Shaping a minibinder against nucleotide pyrophosphohydrolase

Our target is a nucleotide pyrophosphohydrolase: MVRDAQDRVARFVATHDIDAPPAYRLLDAASELGELAKEVNESTDYGSDPEGVEVAEDELGDALFALLAFAEATDVDAESALDDAIEKYERRLEERGSAGSGE

We start from this 91-residue minibinder: SAELEYVRRKLERVLDGFTNVNIEAMDAETLREYIEATEAMLEILGLIKRLFRADGEDEAAEIVEEYIELLKRQLRALERAREERLREEAQ

Modelled complex:
């Protein structure tokens, strides 16, 4: 599924001839994280109501697109990278034994 | 140039997202969350700067450095505010 999404992004980029170097792809991803943070700020009354968090699906989609485009530009299989990250996190939890809340 | 303007426009979105907040209204827990998020973004910006330098885009990298410094100021303001909140809660 993540591989399919990355392939869709790669085809879109190729179809529209909008290839970009990795630096620009990561910059785009950071910018989309900034837009997500803006939505969190607005929905939480700029931090005074932290339980009011809301994020629009289209802003989340922009962030996901940017990350998959970055993975493509760096020849990384995002699905494999995600699987590796999950295995790493599981190992860290097992090493700590009773992995409860970090607080 | 158009390319450097693009870089600034994207970085302004980062800056706005991470600095347009009401620090005075935040409790210590909310401040902790924003500190952690700001630290994470600083790491990302550091990587972007290095990627631009590796590509020979030194002017773009210097623009990224400008925004790194702005976010560092924000991080210090968040940290000071959290210290004050924790001090007040201990009284």
């Amino acid at each position: 599924m993540v591989r399919d999404a990355q392939d869709r992004v790669a085809r879109f980029v190729a179809t529209h001839d909008i290839d970009a170097p990795p630096a620009y792809r990561l910059l785009d991803a950071a910018s989309e994280l900034g837009e997500l943070a803006k939505e969190v700020n607005e929905s939480t009354d700029y931090g005074s109501d932290p339980e009011g968090v809301e994020v629009a699906e289209d802003e989340l989609g922009d962030a996901l697109f940017a990350l998959l485009a970055f993975a493509e530009a760096t020849d990384v299989d995002a699905e494999s990278a995600l699987d590796d990250a999950i295995e790493k996190y599981e190992r860290r939890l097992e090493e700590r034994g009773s992995a409860g809340s970090g607080e | 140039s158009a390319e450097l303007e693009y870089v600034r426009r994207k970085l302004e979105r980062v800056l706005d997202g991470f600095t347009n907040v009401n620090i005075e209204a935040m409790d210590a827990e909310t401040l902790r969350e924003y500190i952690e998020a700001t630290e994470a973004m600083l790491e990302i910006l550091g990587l972007i700067k290095r990627l631009f330098r590796a590509d020979g885009e030194d002017e773009a990298a210097e623009i990224v450095e400008e925004y790194i410094e702005l976010l560092k100021r924000q991080l210090r303001a968040l940290e000071r505010a959290r210290e004050e909140r924790l001090r007040e809660e201990a009284q």

The site is a helical stretch of the target, from P22 to T44, together with P21, F70 and a loop carrying Y46, G47 and S48. The binder's first two helices lie against the target's Y24, L26, L27 and A30, and the loop joining them meets the target's N41 and Y46.

Every structure and every change in binding here is a computer's prediction, never a measurement. Each round makes replacements in the binder and is compared with the template, the best design so far.

Round 1. We try V to A at position 21 and D to Q at position 55. Loop residue V21 grazes target N41 and Y46; D55, in helix 2, grazes target P21 and A23. Predicted affinity falls sharply. Q55 packs against target P21 and hydrogen-bonds to the A23 backbone, but A21 makes no lasting contact and binder V7 leaves target Y24. Extra contacts evidently do not guarantee a better fit.

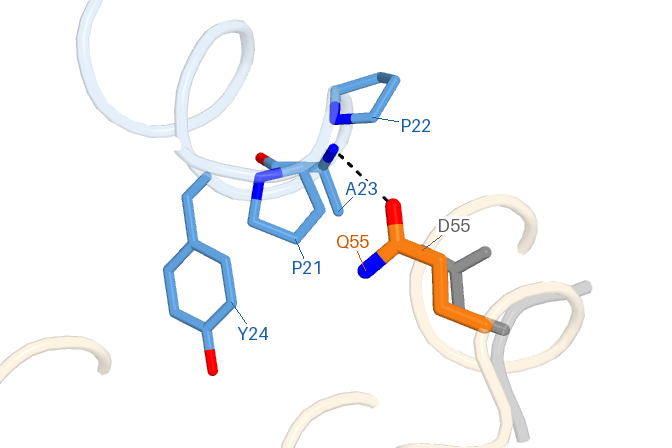
D to Q at position 55 near target P21, A23 and Y24, with the old side chain gray, the new one orange and target residues blue. In every panel, a dashed line is a polar contact in that particular model; a bond that most other predictions lack is treated as absent in the text.

Round 2. Here it is V to Y at position 14, in helix 1, and A to H at position 25, in the loop. The old residues touch target A30 and S48, respectively. The predicted effect is strongly negative. Y14 keeps A30, but H25 loses S48, and binder M41 loses target A30 and L33. Two bulky rings may push the surfaces apart.

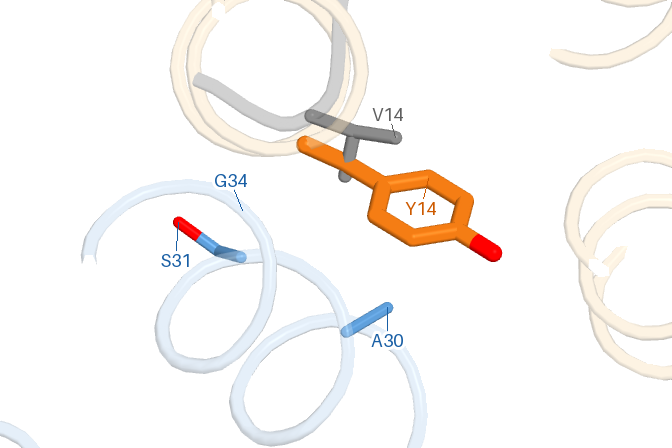
V to Y at position 14, beside target A30, S31 and G34.

Round 3. We make Y to H at position 6, N to L at position 22 and F to L at position 52. Y6 lies on target Y24 and hydrogen-bonds to D28, N22 pairs backbones with target Y46, and F52 covers target A23 and Y24. Predicted binding is greatly reduced. Both leucines preserve their contacts, while H6 holds none, making the shorter ring a plausible culprit.

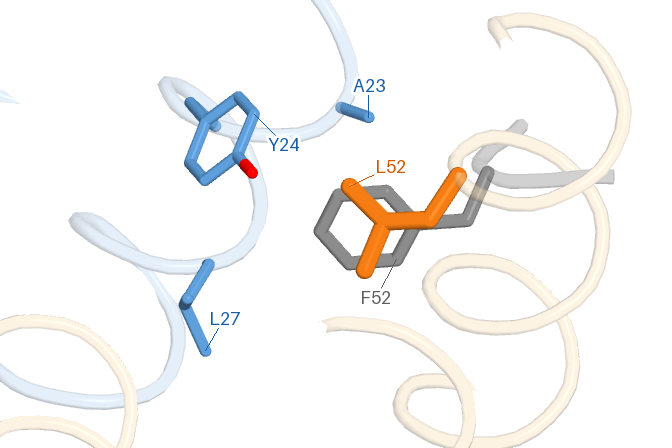
F to L at position 52, with target A23, Y24 and L27.

Round 4. Next come K to H at position 10 and N to G at position 22. K10 rests on target L27 and S31 and forms a salt bridge with D28; N22 holds target Y46. Predicted affinity drops steeply, and no reliable binding arrangement emerges. Histidine lacks lysine's reach and dependable charge, and glycine may loosen the loop.

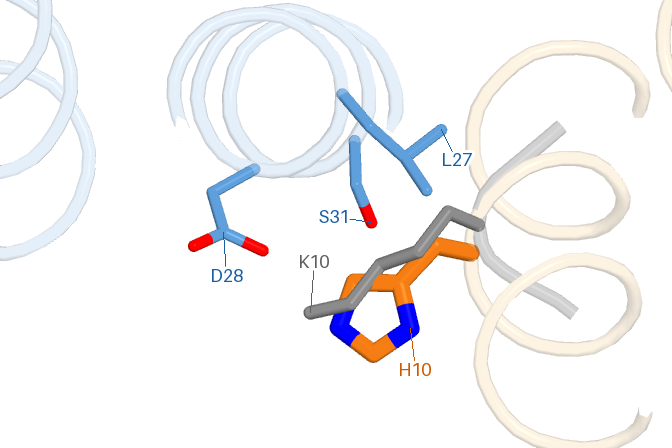
K to H at position 10, near target L27, D28 and S31.

Round 5. We pair G to S at position 17 with M to N at position 26. G17's backbone hydrogen-bonds to target N41, and M26, in the loop, leans on target G47. Predicted binding is much reduced, with the binder's placement uncertain. Serine may crowd a close approach, or asparagine may be a poor substitute for a greasy contact.

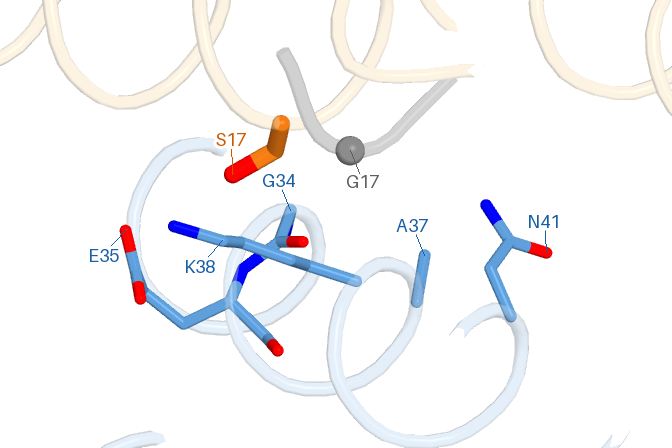
G to S at position 17, near target A37, K38 and N41.

Round 6. Take K to S at position 10 and I to W at position 48. K10 bridges to target D28, while I48, in helix 2, sits against target L26 and L27. The predicted effect is heavily negative, and the model cannot settle on a complex. Serine gives up the charge, and tryptophan is probably too large here.

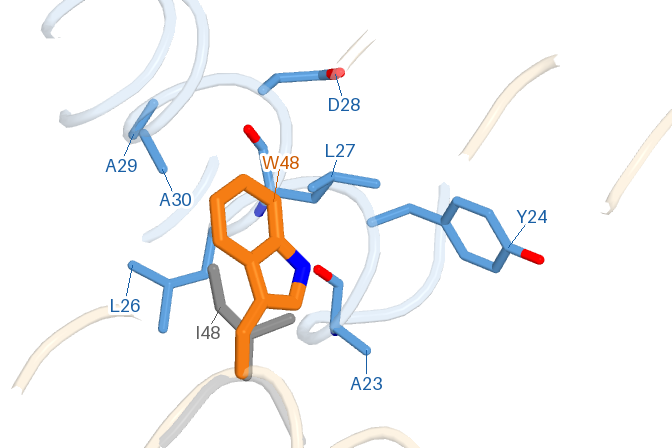
I to W at position 48, laid onto the earlier design's pose beside target L26 and L27.

Round 7. The replacements are K to R at position 10, M to V at position 26 and E to R at position 57. The old residues meet target D28, G47 and, faintly, Y24, respectively. Predicted affinity falls a long way. Yet R10 keeps D28 and adds a salt bridge to target E32, V26 retains G47, and R57 packs against Y24. These contacts leave the loss unexplained.

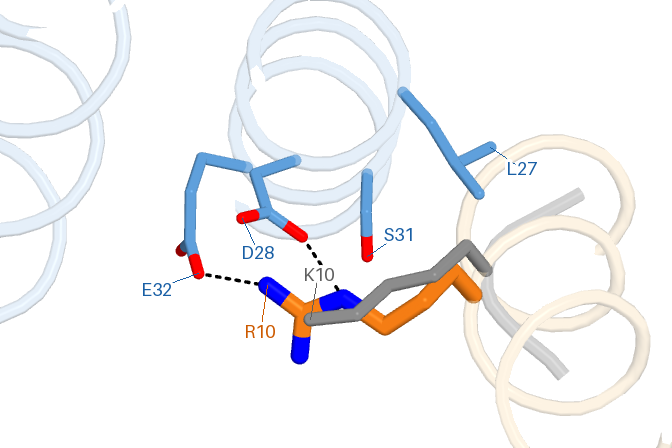
K to R at position 10, among target L27, D28, S31 and E32.

Round 8. We test V to T at position 7 and M to W at position 26. V7 touches target Y24 and L27; M26 touches target G47. Predicted binding is sharply reduced. T7 keeps only L27, and W26 finds no stable partner. A hydroxyl probably suits the hydrophobic patch poorly, and the large ring may not fit beside the target's loop.

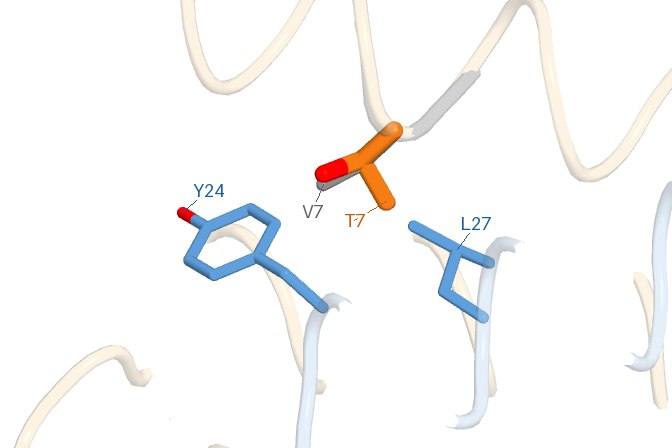
V to T at position 7, facing target Y24 and L27.

Round 9. K to R at position 10 returns, with A to N at position 25. K10 pairs with target D28, and A25 touches target S48. The predicted effect is negative. R10 again bridges to target D28 and E32, and N25 hydrogen-bonds to S48. Perhaps these polar bonds do not repay the cost of displacing water.

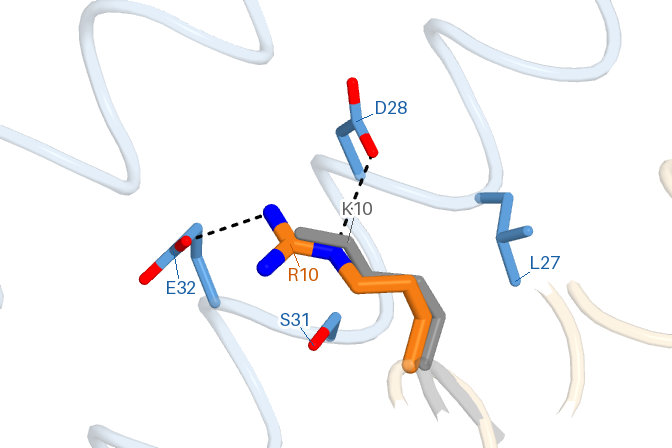
K to R at position 10, shown with target D28, S31 and E32.

Round 10. We combine L to N at position 11, F to A at position 52 and E to P at position 57. L11 packs against target L27, F52 against A23 and Y24, and E57 skims Y24. Predicted affinity plunges, leaving no trustworthy pose. Stripping hydrophobic surface from both helices is the likely cause, though proline could also distort the following loop.

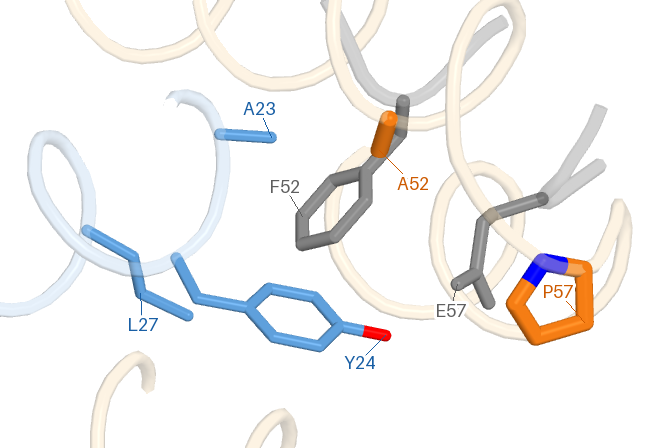
F to A at position 52 and E to P at position 57, near target A23, Y24 and L27.

Round 11. Consider D to E at position 16, F to Y at position 52 and E to L at position 57. D16 brushes target K38 and N41, F52 covers target A23 and Y24, and E57 brushes Y24. Predicted binding is reduced. E16 gains a salt bridge to K38 and Y52 keeps its partners, but binder V7 loses Y24. Disturbed packing there may outweigh the new charge pair.

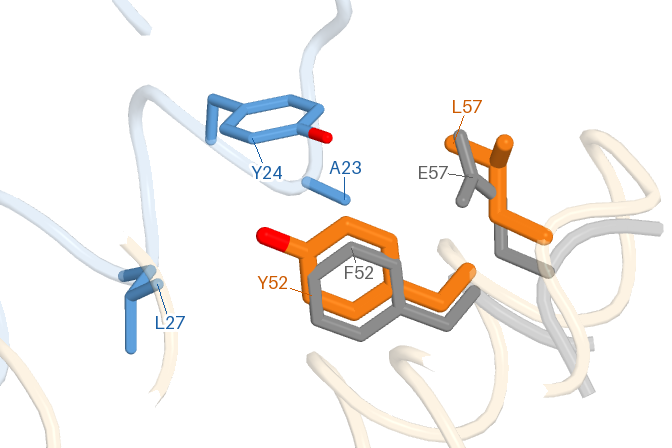
F to Y at position 52 and E to L at position 57, beside target A23, Y24 and L27.

Round 12. Now we make V to Y at position 7 and R to L at position 32. V7 contacts target Y24 and L27; R32, in helix 2, has no lasting partner. Predicted affinity falls. Y7 retains only L27, and L32 stays out of the interface. Tyrosine may be too bulky for valine's place.

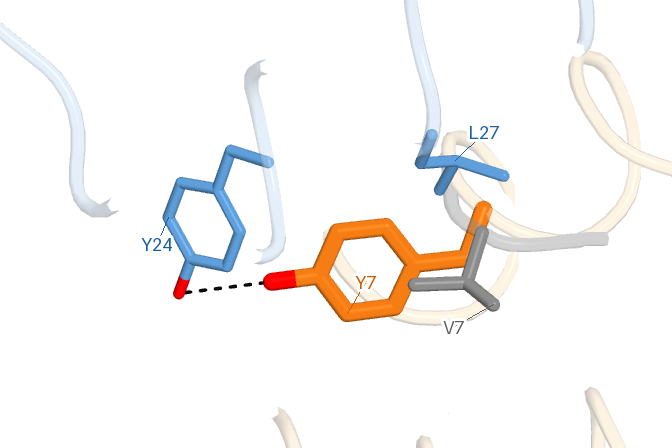
V to Y at position 7, next to target Y24 and L27.

Round 13. We try Y to R at position 6 and E to R at position 57. Y6 engages target Y24 and D28, while E57 only skims Y24. The predicted effect is negative. R57 packs against Y24, but R6, like histidine earlier, holds neither partner. Tyrosine's combination of ring and hydroxyl seems hard to replace.

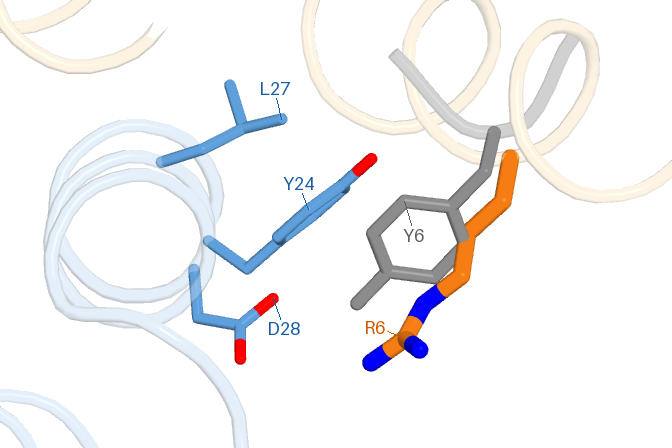
Y to R at position 6, near target Y24, L27 and D28.

Round 14. The replacements are R to N at position 13, D to E at position 16 and I to V at position 48. R13 lies on target S31 and forms a salt bridge with E35, D16 brushes target K38 and N41, and I48 meets target L26 and L27. Predicted affinity rises, and this becomes the template. N13 hydrogen-bonds to target S31, E35 and K38, E16 packs against K38, and V48 keeps both leucines. A neutral amide may suit these mixed charges, though the three replacements share the credit.

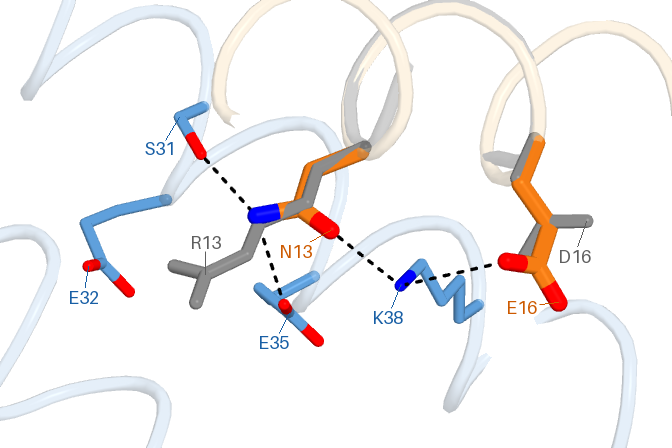
R to N at position 13 and D to E at position 16, with target S31, E35 and K38.

Round 15. Next are D to R at position 27, in the loop, and G to S at position 46, in helix 2. Neither old residue holds the target. Predicted binding is improved, and both carry forward. R27 forms a salt bridge with target E51, plausibly turning repulsion into attraction. S46 makes no lasting contact but may steady its helix.

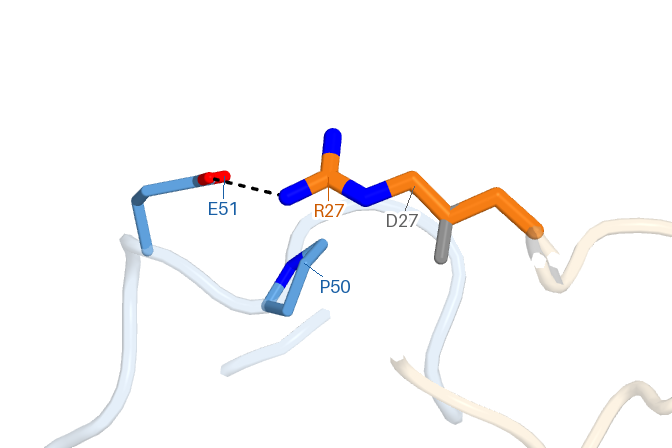
D to R at position 27, near target P50 and E51.

Round 16. We pair V to I at position 7 with F to V at position 52. Both old residues touch target Y24 and L27, and F52 also covers A23. Predicted affinity falls. I7 keeps its partners, whereas V52 merely grazes A23 and binder L51 loses target L26. Valine probably leaves the aromatic ring's space underfilled.

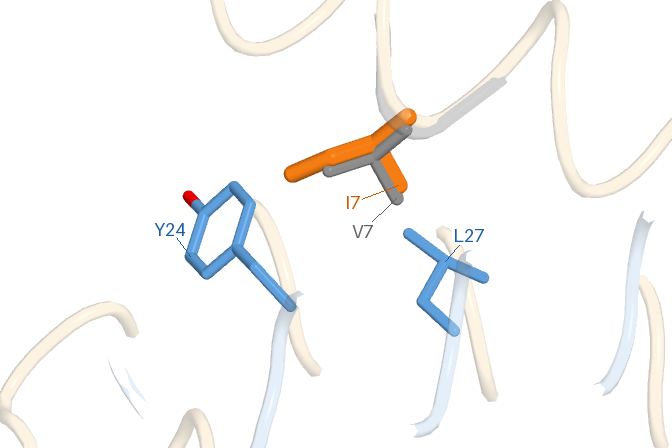
V to I at position 7, against target Y24 and L27.

Round 17. Here we have K to L at position 10, E to M at position 16 and R to N at position 27. The old residues engage target D28, K38 and E51, respectively. Predicted binding is reduced. L10 still packs against target L27 and S31, but both salt bridges vanish, M16 only brushes K38, and binder Y6 loses its bond to D28. Lost charge pairing is the likely reason.

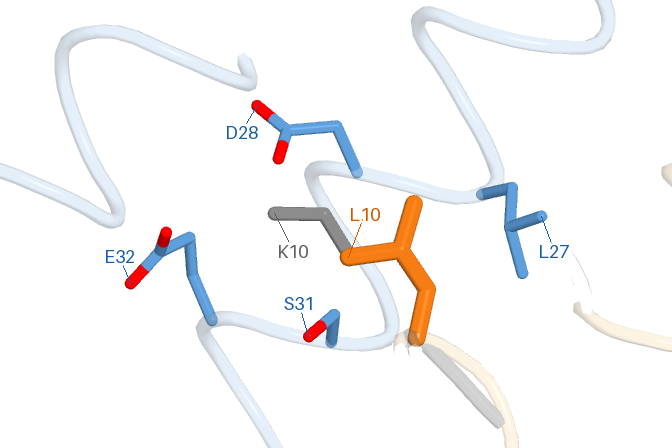
K to L at position 10, among target L27, D28 and S31.

Round 18. We make V to M at position 14 and L to E at position 47, in helix 2. V14 touches target A30, and L47 touches target L26. The predicted effect is positive, giving a new template. Both contacts persist; binder Y6 gains target L27, which F52 loses, and N13 bonds to the target's S31 backbone. Flexible methionine may fit where the rigid tyrosine of round 2 did not, though glutamate could also contribute.

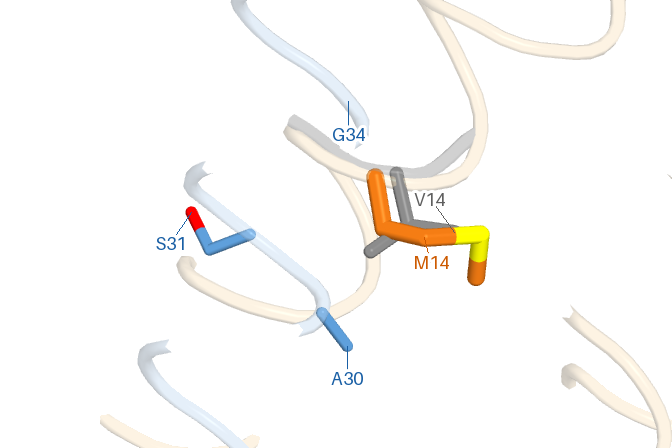
V to M at position 14, beside target A30, S31 and G34.

Round 19. Take V to N at position 21, L to V at position 45 and D to M at position 55. The old residues lightly touch the target: V21 at N41 and Y46, L45 at A30, and D55 at P21 and A23. Predicted affinity falls. M55 packs against P21 and V45 still grazes A30, but N21 holds nothing and binder V7 loses target Y24. As in round 1, changes at the edges may shift the central packing.

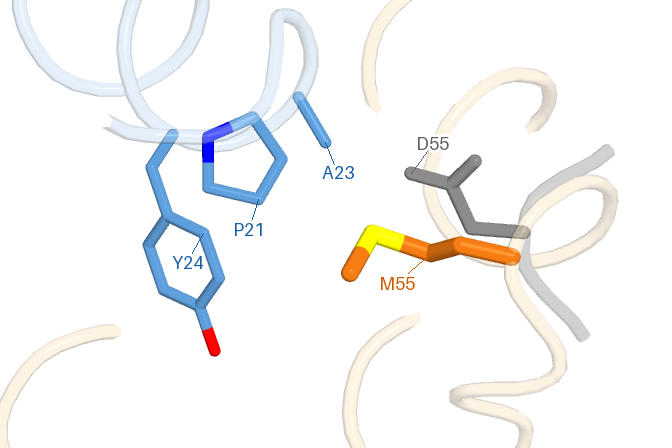
D to M at position 55, near target P21, A23 and Y24.

The best design comes from round 18 and carries the replacements of rounds 14 and 15 as well: SAELEYVRRKLENMLEGFTNVNIEAMRAETLREYIEATEAMLEILSEVKRLFRADGEDEAAEIVEEYIELLKRQLRALERAREERLREEAQ

Its predicted binding is greatly improved over the start, and its interface is modelled with confidence.

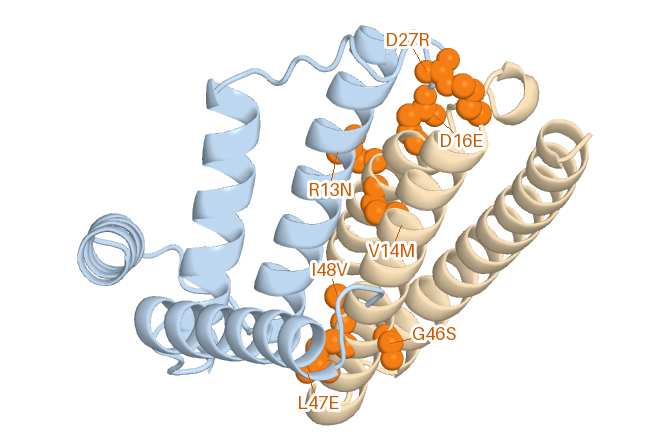
The final complex, with the target pale blue, the binder pale orange and side chains that differ from the start as orange spheres.

What does this target want? The predictions favor a fitted hydrophobic cover for its A23, Y24, L26, L27 and A30, supplied by binder V7, L11, M14, M41, V48, L51 and F52. Beside that patch, they favor binder Y6 and K10 to hold target D28, and a compact amide at position 13 with glutamate at 16 to meet target S31, E35 and K38. Farther along, binder G17, N20 and Y34 hydrogen-bond to target N41, while N22, a small A25 and M26 follow the target's loop. Arginine at binder position 27 may help, although its salt bridge is not a steady feature of the final model.

Since replacements always came in groups, the cautions are inferences. The predictions disfavor large rings at binder positions 7, 14, 25, 26 and 48, polar residues at 7 and 11, a smaller side chain at 52, and giving up Y6 or K10.